# A nanobody against 7,8-dihydroneopterin aldolase

A tryptophan, lying on a strand near two arginines and a proline-rich loop, is the most distinctive residue of this site on 7,8-dihydroneopterin aldolase from Actinomycetes. The binder is a 113-residue nanobody. All structures and binding outcomes here are computed, and none has been measured.

Target: MSTGRTAGAGSPAGGGGPGAPRRGLDRIALRGVRARGRHGVLAHEREGGQWFVVDVVLELDTAPAAATDDLALTADYGAVARAVVGLVEGEPVALVETLAERVAALCLAQGPVQAVEVTVHKPQAPVDVPFEDVAVTVRRTRG

Starting binder: QVQLVESGGGLVQPGRSLRLSCAASGYISSYSIMAWYRQAPGKQRELVASIFGDGFTEYADSVKGRFTISRDNGKNTVYLQMNSLKPEDTAVYYCNVGSKAYWGQGTQVTVSS

Predicted complex (target, then binder):
Amino acid sequence: MSTGRTAGAGSPAGGGGPGAPRRGLDRIALRGVRARGRHGVLAHEREGGQWFVVDVVLELDTAPAAATDDLALTADYGAVARAVVGLVEGEPVALVETLAERVAALCLAQGPVQAVEVTVHKPQAPVDVPFEDVAVTVRRTRG
Amino acid sequence: QVQLVESGGGLVQPGRSLRLSCAASGYISSYSIMAWYRQAPGKQRELVASIFGDGFTEYADSVKGRFTISRDNGKNTVYLQMNSLKPEDTAVYYCNVGSKAYWGQGTQVTVSS
Repeated sequence: MSTGRTAGAGSPAGGGGPGAPRRGLDRIALRGVRARGRHGVLAHEREGGQWFVVDVVLELDTAPAAATDDLALTADYGAVARAVVGLVEGEPVALVETLAERVAALCLAQGPVQAVEVTVHKPQAPVDVPFEDVAVTVRRTRG
Repeated sequence: QVQLVESGGGLVQPGRSLRLSCAASGYISSYSIMAWYRQAPGKQRELVASIFGDGFTEYADSVKGRFTISRDNGKNTVYLQMNSLKPEDTAVYYCNVGSKAYWGQGTQVTVSS
């Protein structure tokens, strides 16, 4: 039983808050979406650009879509991929954190999506020491 | 930290082939880009080819169709197969991972008759 019950007079359960365990959300992962972008603060970043790689894990209940084989009840990961590419290729921002926030927002605009984890990789970041990757991960929920 | 060791250079006649390898030690993220750059005397270092961990590649226009970059993630090694070599390919070839601040010693490729 995932939630406490609310009843009229005489109900044993508490209010509408999340007091009872819930079945965990399912995950749809879209990994390795790559595009060139001009994000960053340095002139060569803004003029020449660099590669960014975006991973997205969408959290939602997929059971309703599976029960009816209905695309409208799940996330459209093709549209998410295209929107991520458009965002990365579009108007530059200074911070990778800002890019990650915007990717999270576009994912949460998908109606069934309850939460998203976004990782933005900037493997060509202009860091003046040897490194392998720079990445920012955020997790955001619908509310 | 990552250490990079290039090998496979040499002196060859025009039209011949060479295969370069670069072994990387230490941890390498699958999202890292491994790349080959080259530098001729008196010129700036230029990108030759790059490859992601998933095999996606990018090539300079001057080598497209002649050079092939490949990557063995299990061995942390990147290769550059150089076919149809021309005198203008003469340079020191350098391997790079992620950061443009770190370069190995390079391997000399000389193409002359």

Numbering runs sequentially along each chain and follows no antibody scheme. Every swap is in the binder, and each trial is compared with the current lead, initially the starting design.

## The binder's three CDR loops

Trial 1 combines Y31D and I33F in CDR1 with S99V in CDR3. The starting design has no reliable placement on the target, so the old residues have no assignable contacts. The combination is a predicted loss for binding. The variant is also unplaced, which leaves the cause unknown.

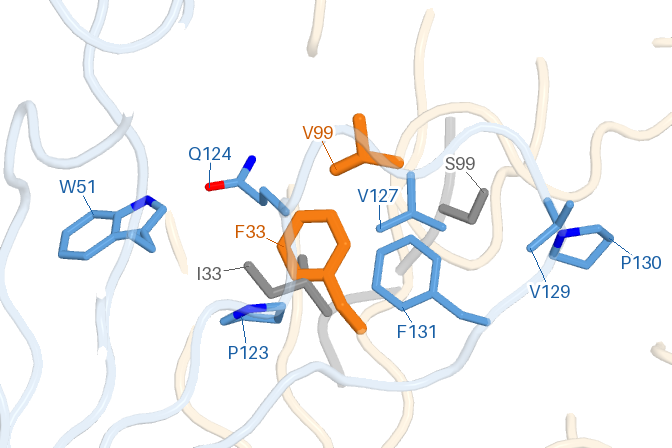
S99V and I33F near target Trp51, Pro123, Gln124 and Phe131, with old side chains gray, new ones orange and target residues blue. Dashes in these pictures mark polar contacts in a single prediction; the description keeps to bonds found in a majority of the models.

Trial 2, Y102V, replaces a CDR3 tyrosine of unknown contacts. With it in place, the binder is predicted to bind about the same. Valine yields no dependable pose either, and the swap is not kept.

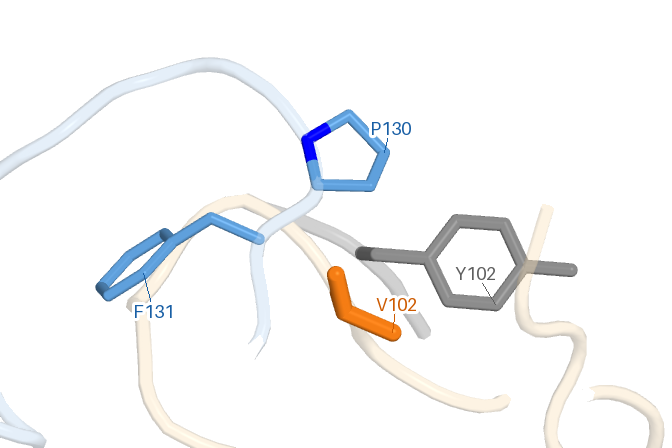
Y102V with target Pro130 and Phe131.

Trial 3 pairs E58K, a charge reversal in CDR2, with Y102N. Neither old residue has a known partner. Predicted affinity stands below that of the current lead. The pose stays uncertain, and neither swap can be singled out.

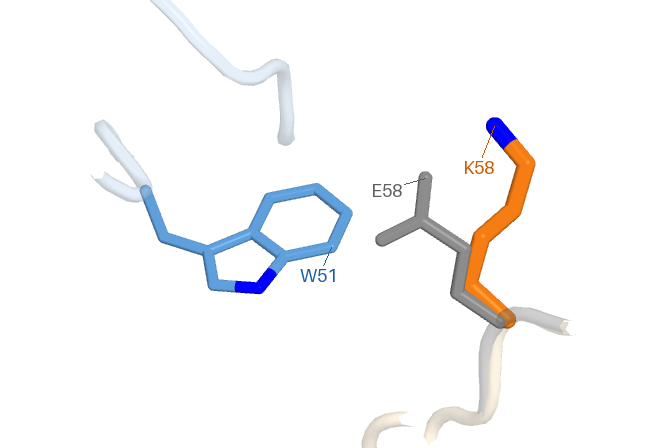
E58K beside target Trp51, with the old binder laid onto the new pose.

Trial 4, E58V, exchanges the same glutamate for a small hydrophobic residue. The computed effect is unfavorable for binding. Both trials that remove this acid fare worse, hinting that it is useful, though no contacts explain why.

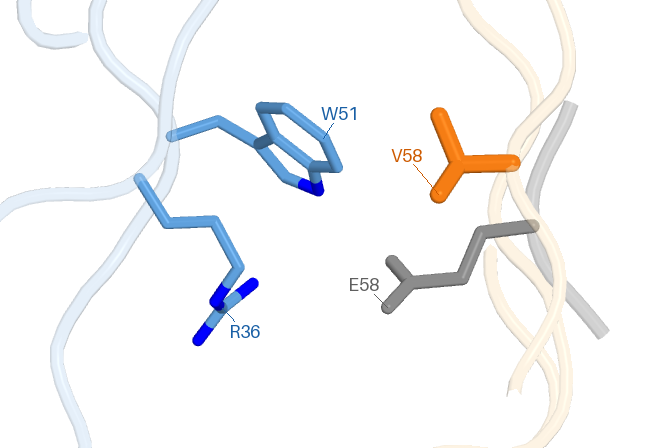
E58V with target Arg36 and Trp51.

Trial 5, F52L, takes an aromatic ring, also without known partners, out of CDR2. The variant is modelled as a weaker binder. The ring may offer a surface that leucine cannot, but the placement is too uncertain to tell. The starting design remains the current lead.

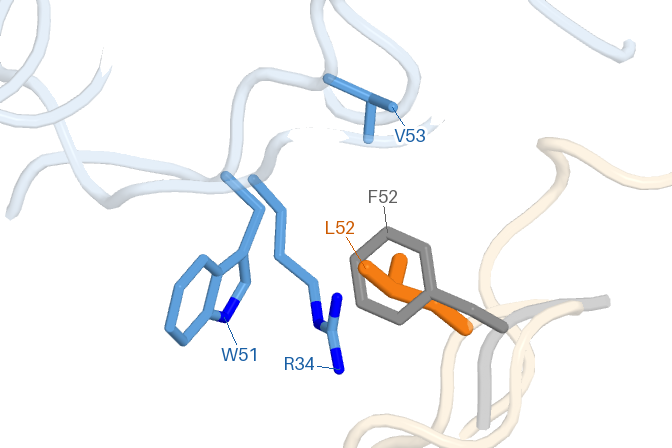
F52L with target Arg34, Trp51 and Val53.

Trial 6 makes S30R in CDR1 and A101I in CDR3, replacing small residues with no assignable contacts. Predicted association seems to improve, and both swaps are carried forward. A credible pose appears, with binder Ile101 against target Pro126 and binder Arg30 grazing target Asp55. Isoleucine suits proline's nonpolar ring and arginine suits an acidic neighbor, so either could contribute.

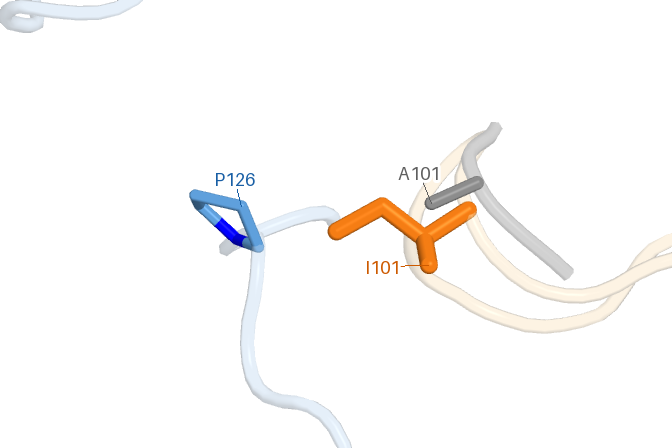
A101I beside target Pro126, with the old binder laid onto the new pose.

## The target's strands and long loop

Trial 7 combines S32T, F52T and E58S. Binder Ser32 brushes target Glu132, Phe52 lies against target Arg34 and Trp51, and Glu58 also rests on Trp51. The set is a large predicted loss for binding. The variant has no trustworthy pose. Stripping cover from the tryptophan is a plausible cause, consistent with the F52L result, though these swaps are not separated.

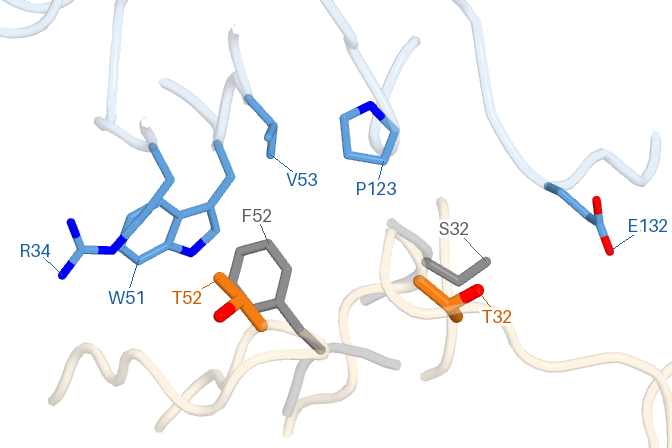
F52T and S32T with target Arg34, Trp51, Val53, Pro123 and Glu132.

Trial 8, K100L, replaces a CDR3 lysine whose positive charge sits close to target Arg36. With leucine in place, the binder is predicted to bind far better, and this variant becomes the current lead. Leu100 nestles against target His44, Gln50 and Gln124, and forms a backbone-to-backbone hydrogen bond with Gln124. The gain probably comes from relieving charge repulsion while filling the space with a well-sized side chain.

Other binder contacts shift too. Leu47 meets target Arg36, Ser50 hydrogen-bonds to target Trp51, Tyr27 moves from target Glu132 to Pro130, and Tyr31 leaves target Val53 and His121.

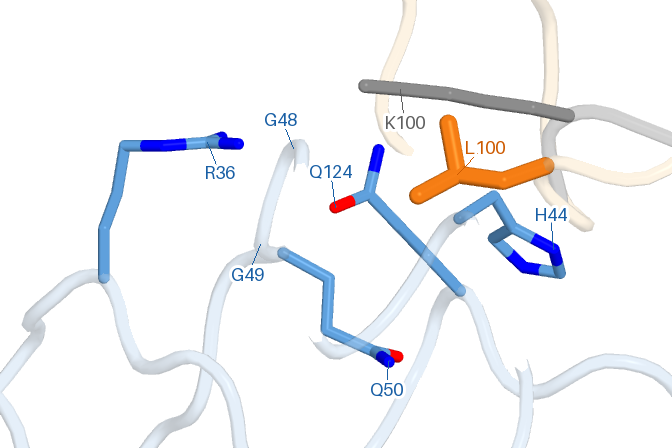
K100L among target Arg36, His44, Gln50 and Gln124.

Trial 9 makes S29D, S99N and L100W. Binder Ser29 skims target Glu132, Ser99 hydrogen-bonds to the backbone of target Ala125 and touches Phe131, and Leu100 holds its new niche. Predicted affinity stands far below that of the current lead. The pose becomes unreliable. Tryptophan may be too bulky, asparagine may disturb the hydrogen bond, or aspartate may repel Glu132.

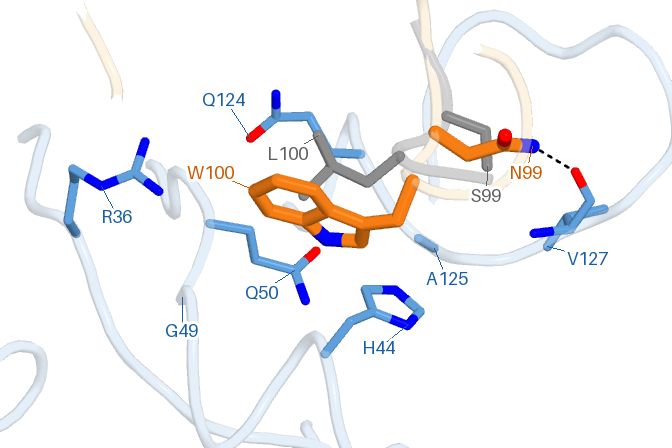
S99N and L100W with target His44, Gln50, Gln124 and Ala125.

Trial 10 pairs L100S with Y102F. Binder Leu100 contacts target His44, Gln50 and Gln124, while Tyr102 lightly touches target Val127, Asp128 and Val129. The computed effect is unfavorable for binding. Ser100 keeps the backbone bond and adds hydrogen bonds to His44 and Gln124, but no longer reaches Gln50. Phe102 settles against Asp128, binder Asn96 bonds to Gln124, and binder Ser99 loses target Phe131. The new polar contacts may not repay leucine's lost packing, although the missing tyrosine hydroxyl could also matter.

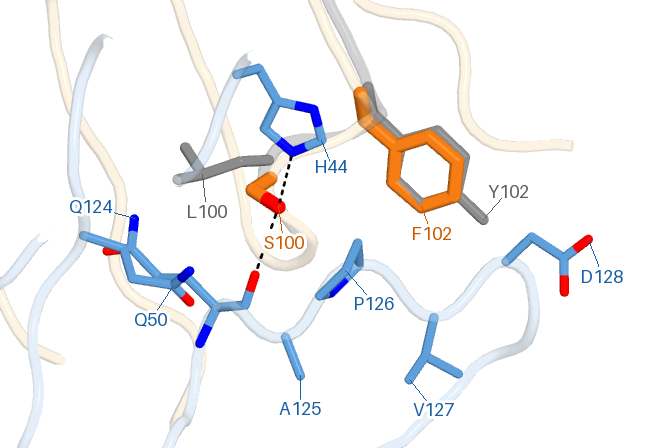
L100S and Y102F with target His44, Gln50, Gln124 and Asp128.

## CDR2 and the target's Arg34

Trial 11, D54N, changes a CDR2 aspartate that forms a salt bridge with target Arg34. The variant is modelled as a weaker binder. Asn54 makes no lasting contact with the target. Since asparagine is nearly the same size but neutral, the charge is likely what counts.

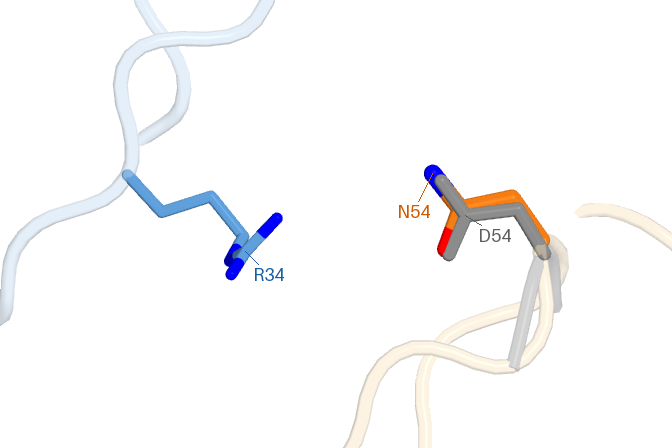
D54N beside target Arg34.

## CDR3 and CDR1 along the target's loop

Trial 12, G98S, adds a side chain to a CDR3 glycine that just reaches target Pro123 and Gln124. Predicted association seems to deteriorate sharply. Ser98 keeps those faint contacts and brushes target Phe131, which does not explain so large a drop. CDR3 may need glycine's compactness or its unusual backbone freedom.

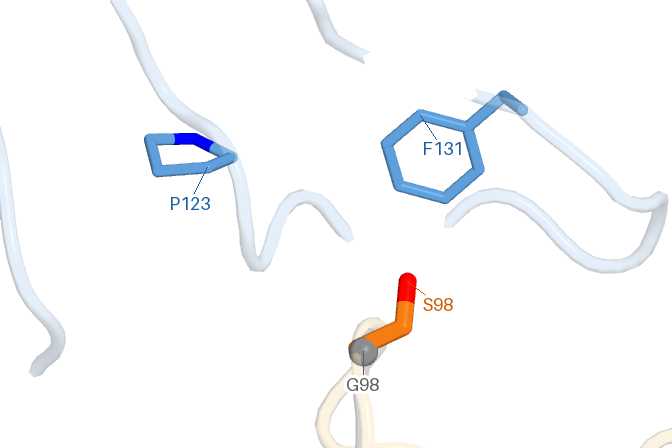
G98S with target Pro123 and Phe131.

Trial 13 combines Y31L, G98A and L100F. Binder Tyr31 grazes target Glu132, Gly98 skirts Pro123 and Gln124, and Leu100 lies against His44, Gln50 and Gln124. The set is a large predicted loss for binding. Leu31 sits closer to Glu132, Ala98 keeps glycine's light contacts, and binder Ile101 gains target Val127. However, Phe100 loses Gln124, including the backbone bond, and binder Ser99 loses its bond to target Ala125. Extra bulk at 98 or 100 may pry CDR3 away from the target's backbone.

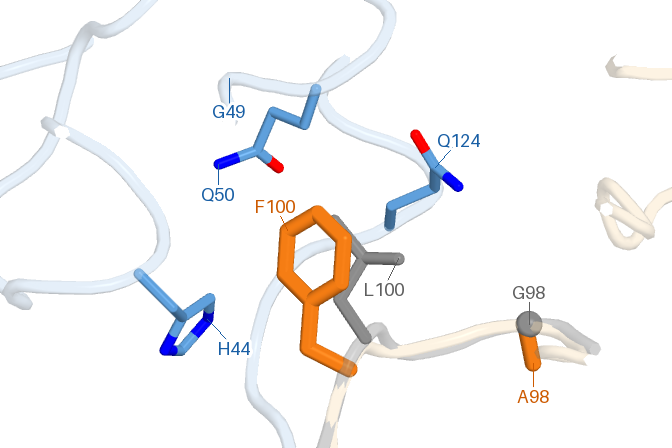
L100F and G98A with target His44, Gly49, Gln50 and Gln124.

Trial 14 trims two isoleucines with I33V and I101A. Binder Ile33 touches target Trp51, Pro123 and Gln124, and Ile101 covers target Pro126 and Asp128. With both swaps in place, the binder is predicted to bind worse. Val33 keeps the same partners, while Ala101 retains only Pro126. Binder Tyr27 picks up target Glu132, and Tyr31 picks up His121 and Asp133. Reduced nonpolar packing at either trimmed position may outweigh these additions.

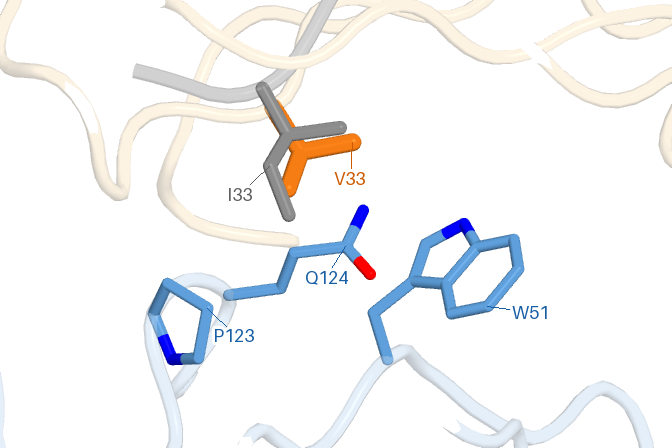
I33V with target Trp51, Pro123 and Gln124.

Trial 15 makes L100G and I101N, at the binder residues that cover target His44, Gln50, Gln124, Pro126 and Asp128. Predicted affinity stands far below that of the current lead. No reliable pose remains, suggesting that this hydrophobic pair helps anchor CDR3.

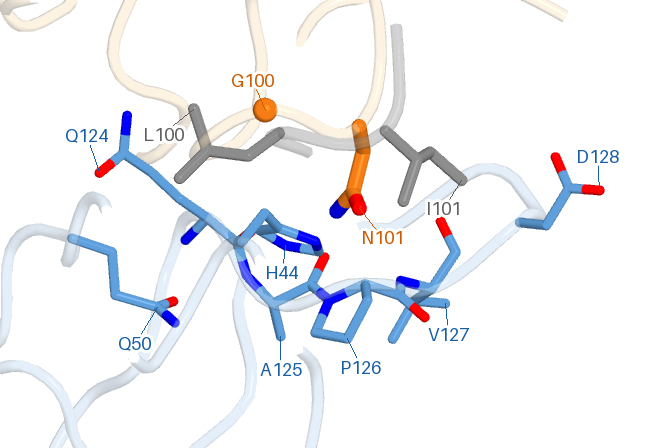
I101N and L100G near target His44, Gln50, Gln124, Pro126 and Asp128, with the variant laid onto the earlier design's pose.

Trial 16, G98N, returns to the glycine beside target Pro123 and Gln124. The computed effect is strongly unfavorable for binding. Asn98 presses against Pro123, and contacts rearrange elsewhere. Binder Leu47 leaves target Arg36 and Ser50 leaves Trp51, while binder Phe56 and Glu58 gain contacts with Trp51 and Tyr31 meets His121. As with serine, a side chain here seems to disturb the fit.

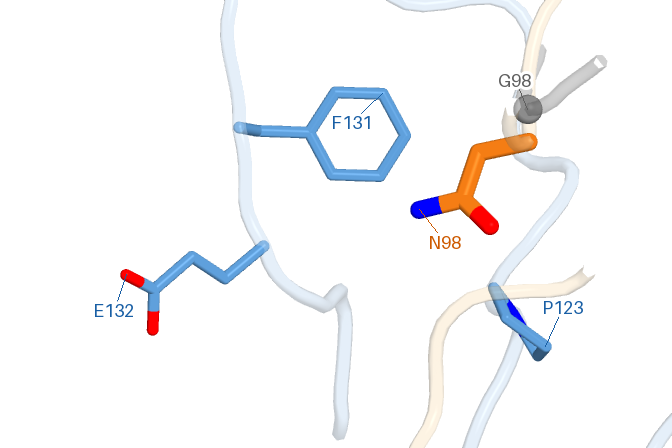
G98N with target Pro123, Phe131 and Glu132.

## CDR1 and CDR2 around the target's Trp51

Trial 17 combines S32G, T57A and E58D. In the current lead, Ser32 and Thr57 have no persistent target contact, and Glu58 rests on target Trp51. The variant is modelled as a stronger binder, and all three swaps are kept. Gly32 and Ala57 make no lasting contact either, and Asp58 remains against Trp51. The new contacts come from binder Arg30, which gains a backbone-to-backbone hydrogen bond with target Glu132, plus packing and a salt bridge with Asp133. Glycine may let CDR1 reshape, but no swap is tested alone.

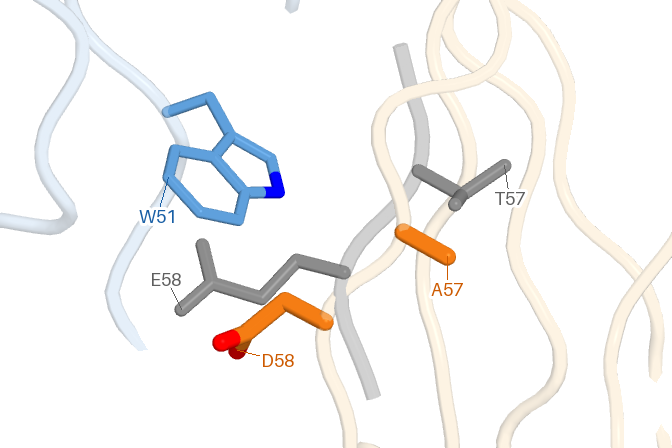
E58D and T57A near target Trp51.

## The whole interface

The best design overall comes from trial 17 and carries S30R, S32G, T57A, E58D, K100L and A101I. It has a confidently modelled interface and is predicted to bind far better than the start.

Final binder: QVQLVESGGGLVQPGRSLRLSCAASGYISRYGIMAWYRQAPGKQRELVASIFGDGFADYADSVKGRFTISRDNGKNTVYLQMNSLKPEDTAVYYCNVGSLIYWGQGTQVTVSS

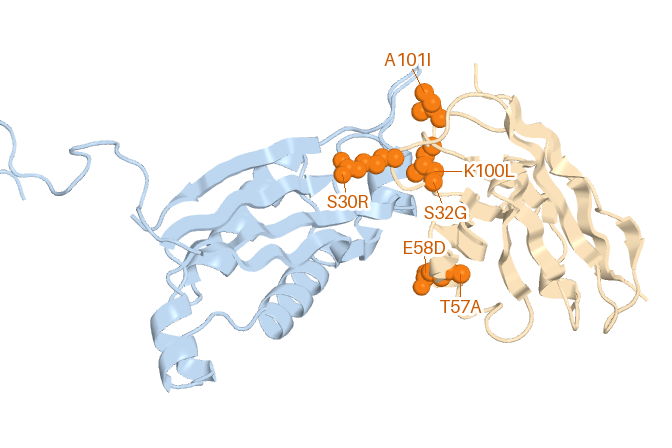
The final complex, with the target pale blue, the binder pale orange and the side chains that differ from the start as orange spheres.

The predictions favor a CDR3 fitted closely to the target's loop. That means glycine at binder position 98, Ser99 bonding to the backbone of target Ala125, a medium-sized hydrophobic residue such as Leu100 beside target His44, Gln50 and Gln124, and Ile101 over target Pro126 and Asp128.

They also favor surrounding target Trp51, here with binder Ile33, Ser50, Asp58 and the aromatic Phe52 and Phe56. Complementary charges flank this patch: an acid at binder 54 for target Arg34 and, less directly tested, an arginine at binder 30 for target Asp133.

The clearest things to avoid are a side chain at binder 98, a positive charge at 100 near target Arg36, and loss of the charge at 54. On evidence from combined swaps only, the predictions also disfavor aromatic or very small residues at 100 and small or polar ones at 101.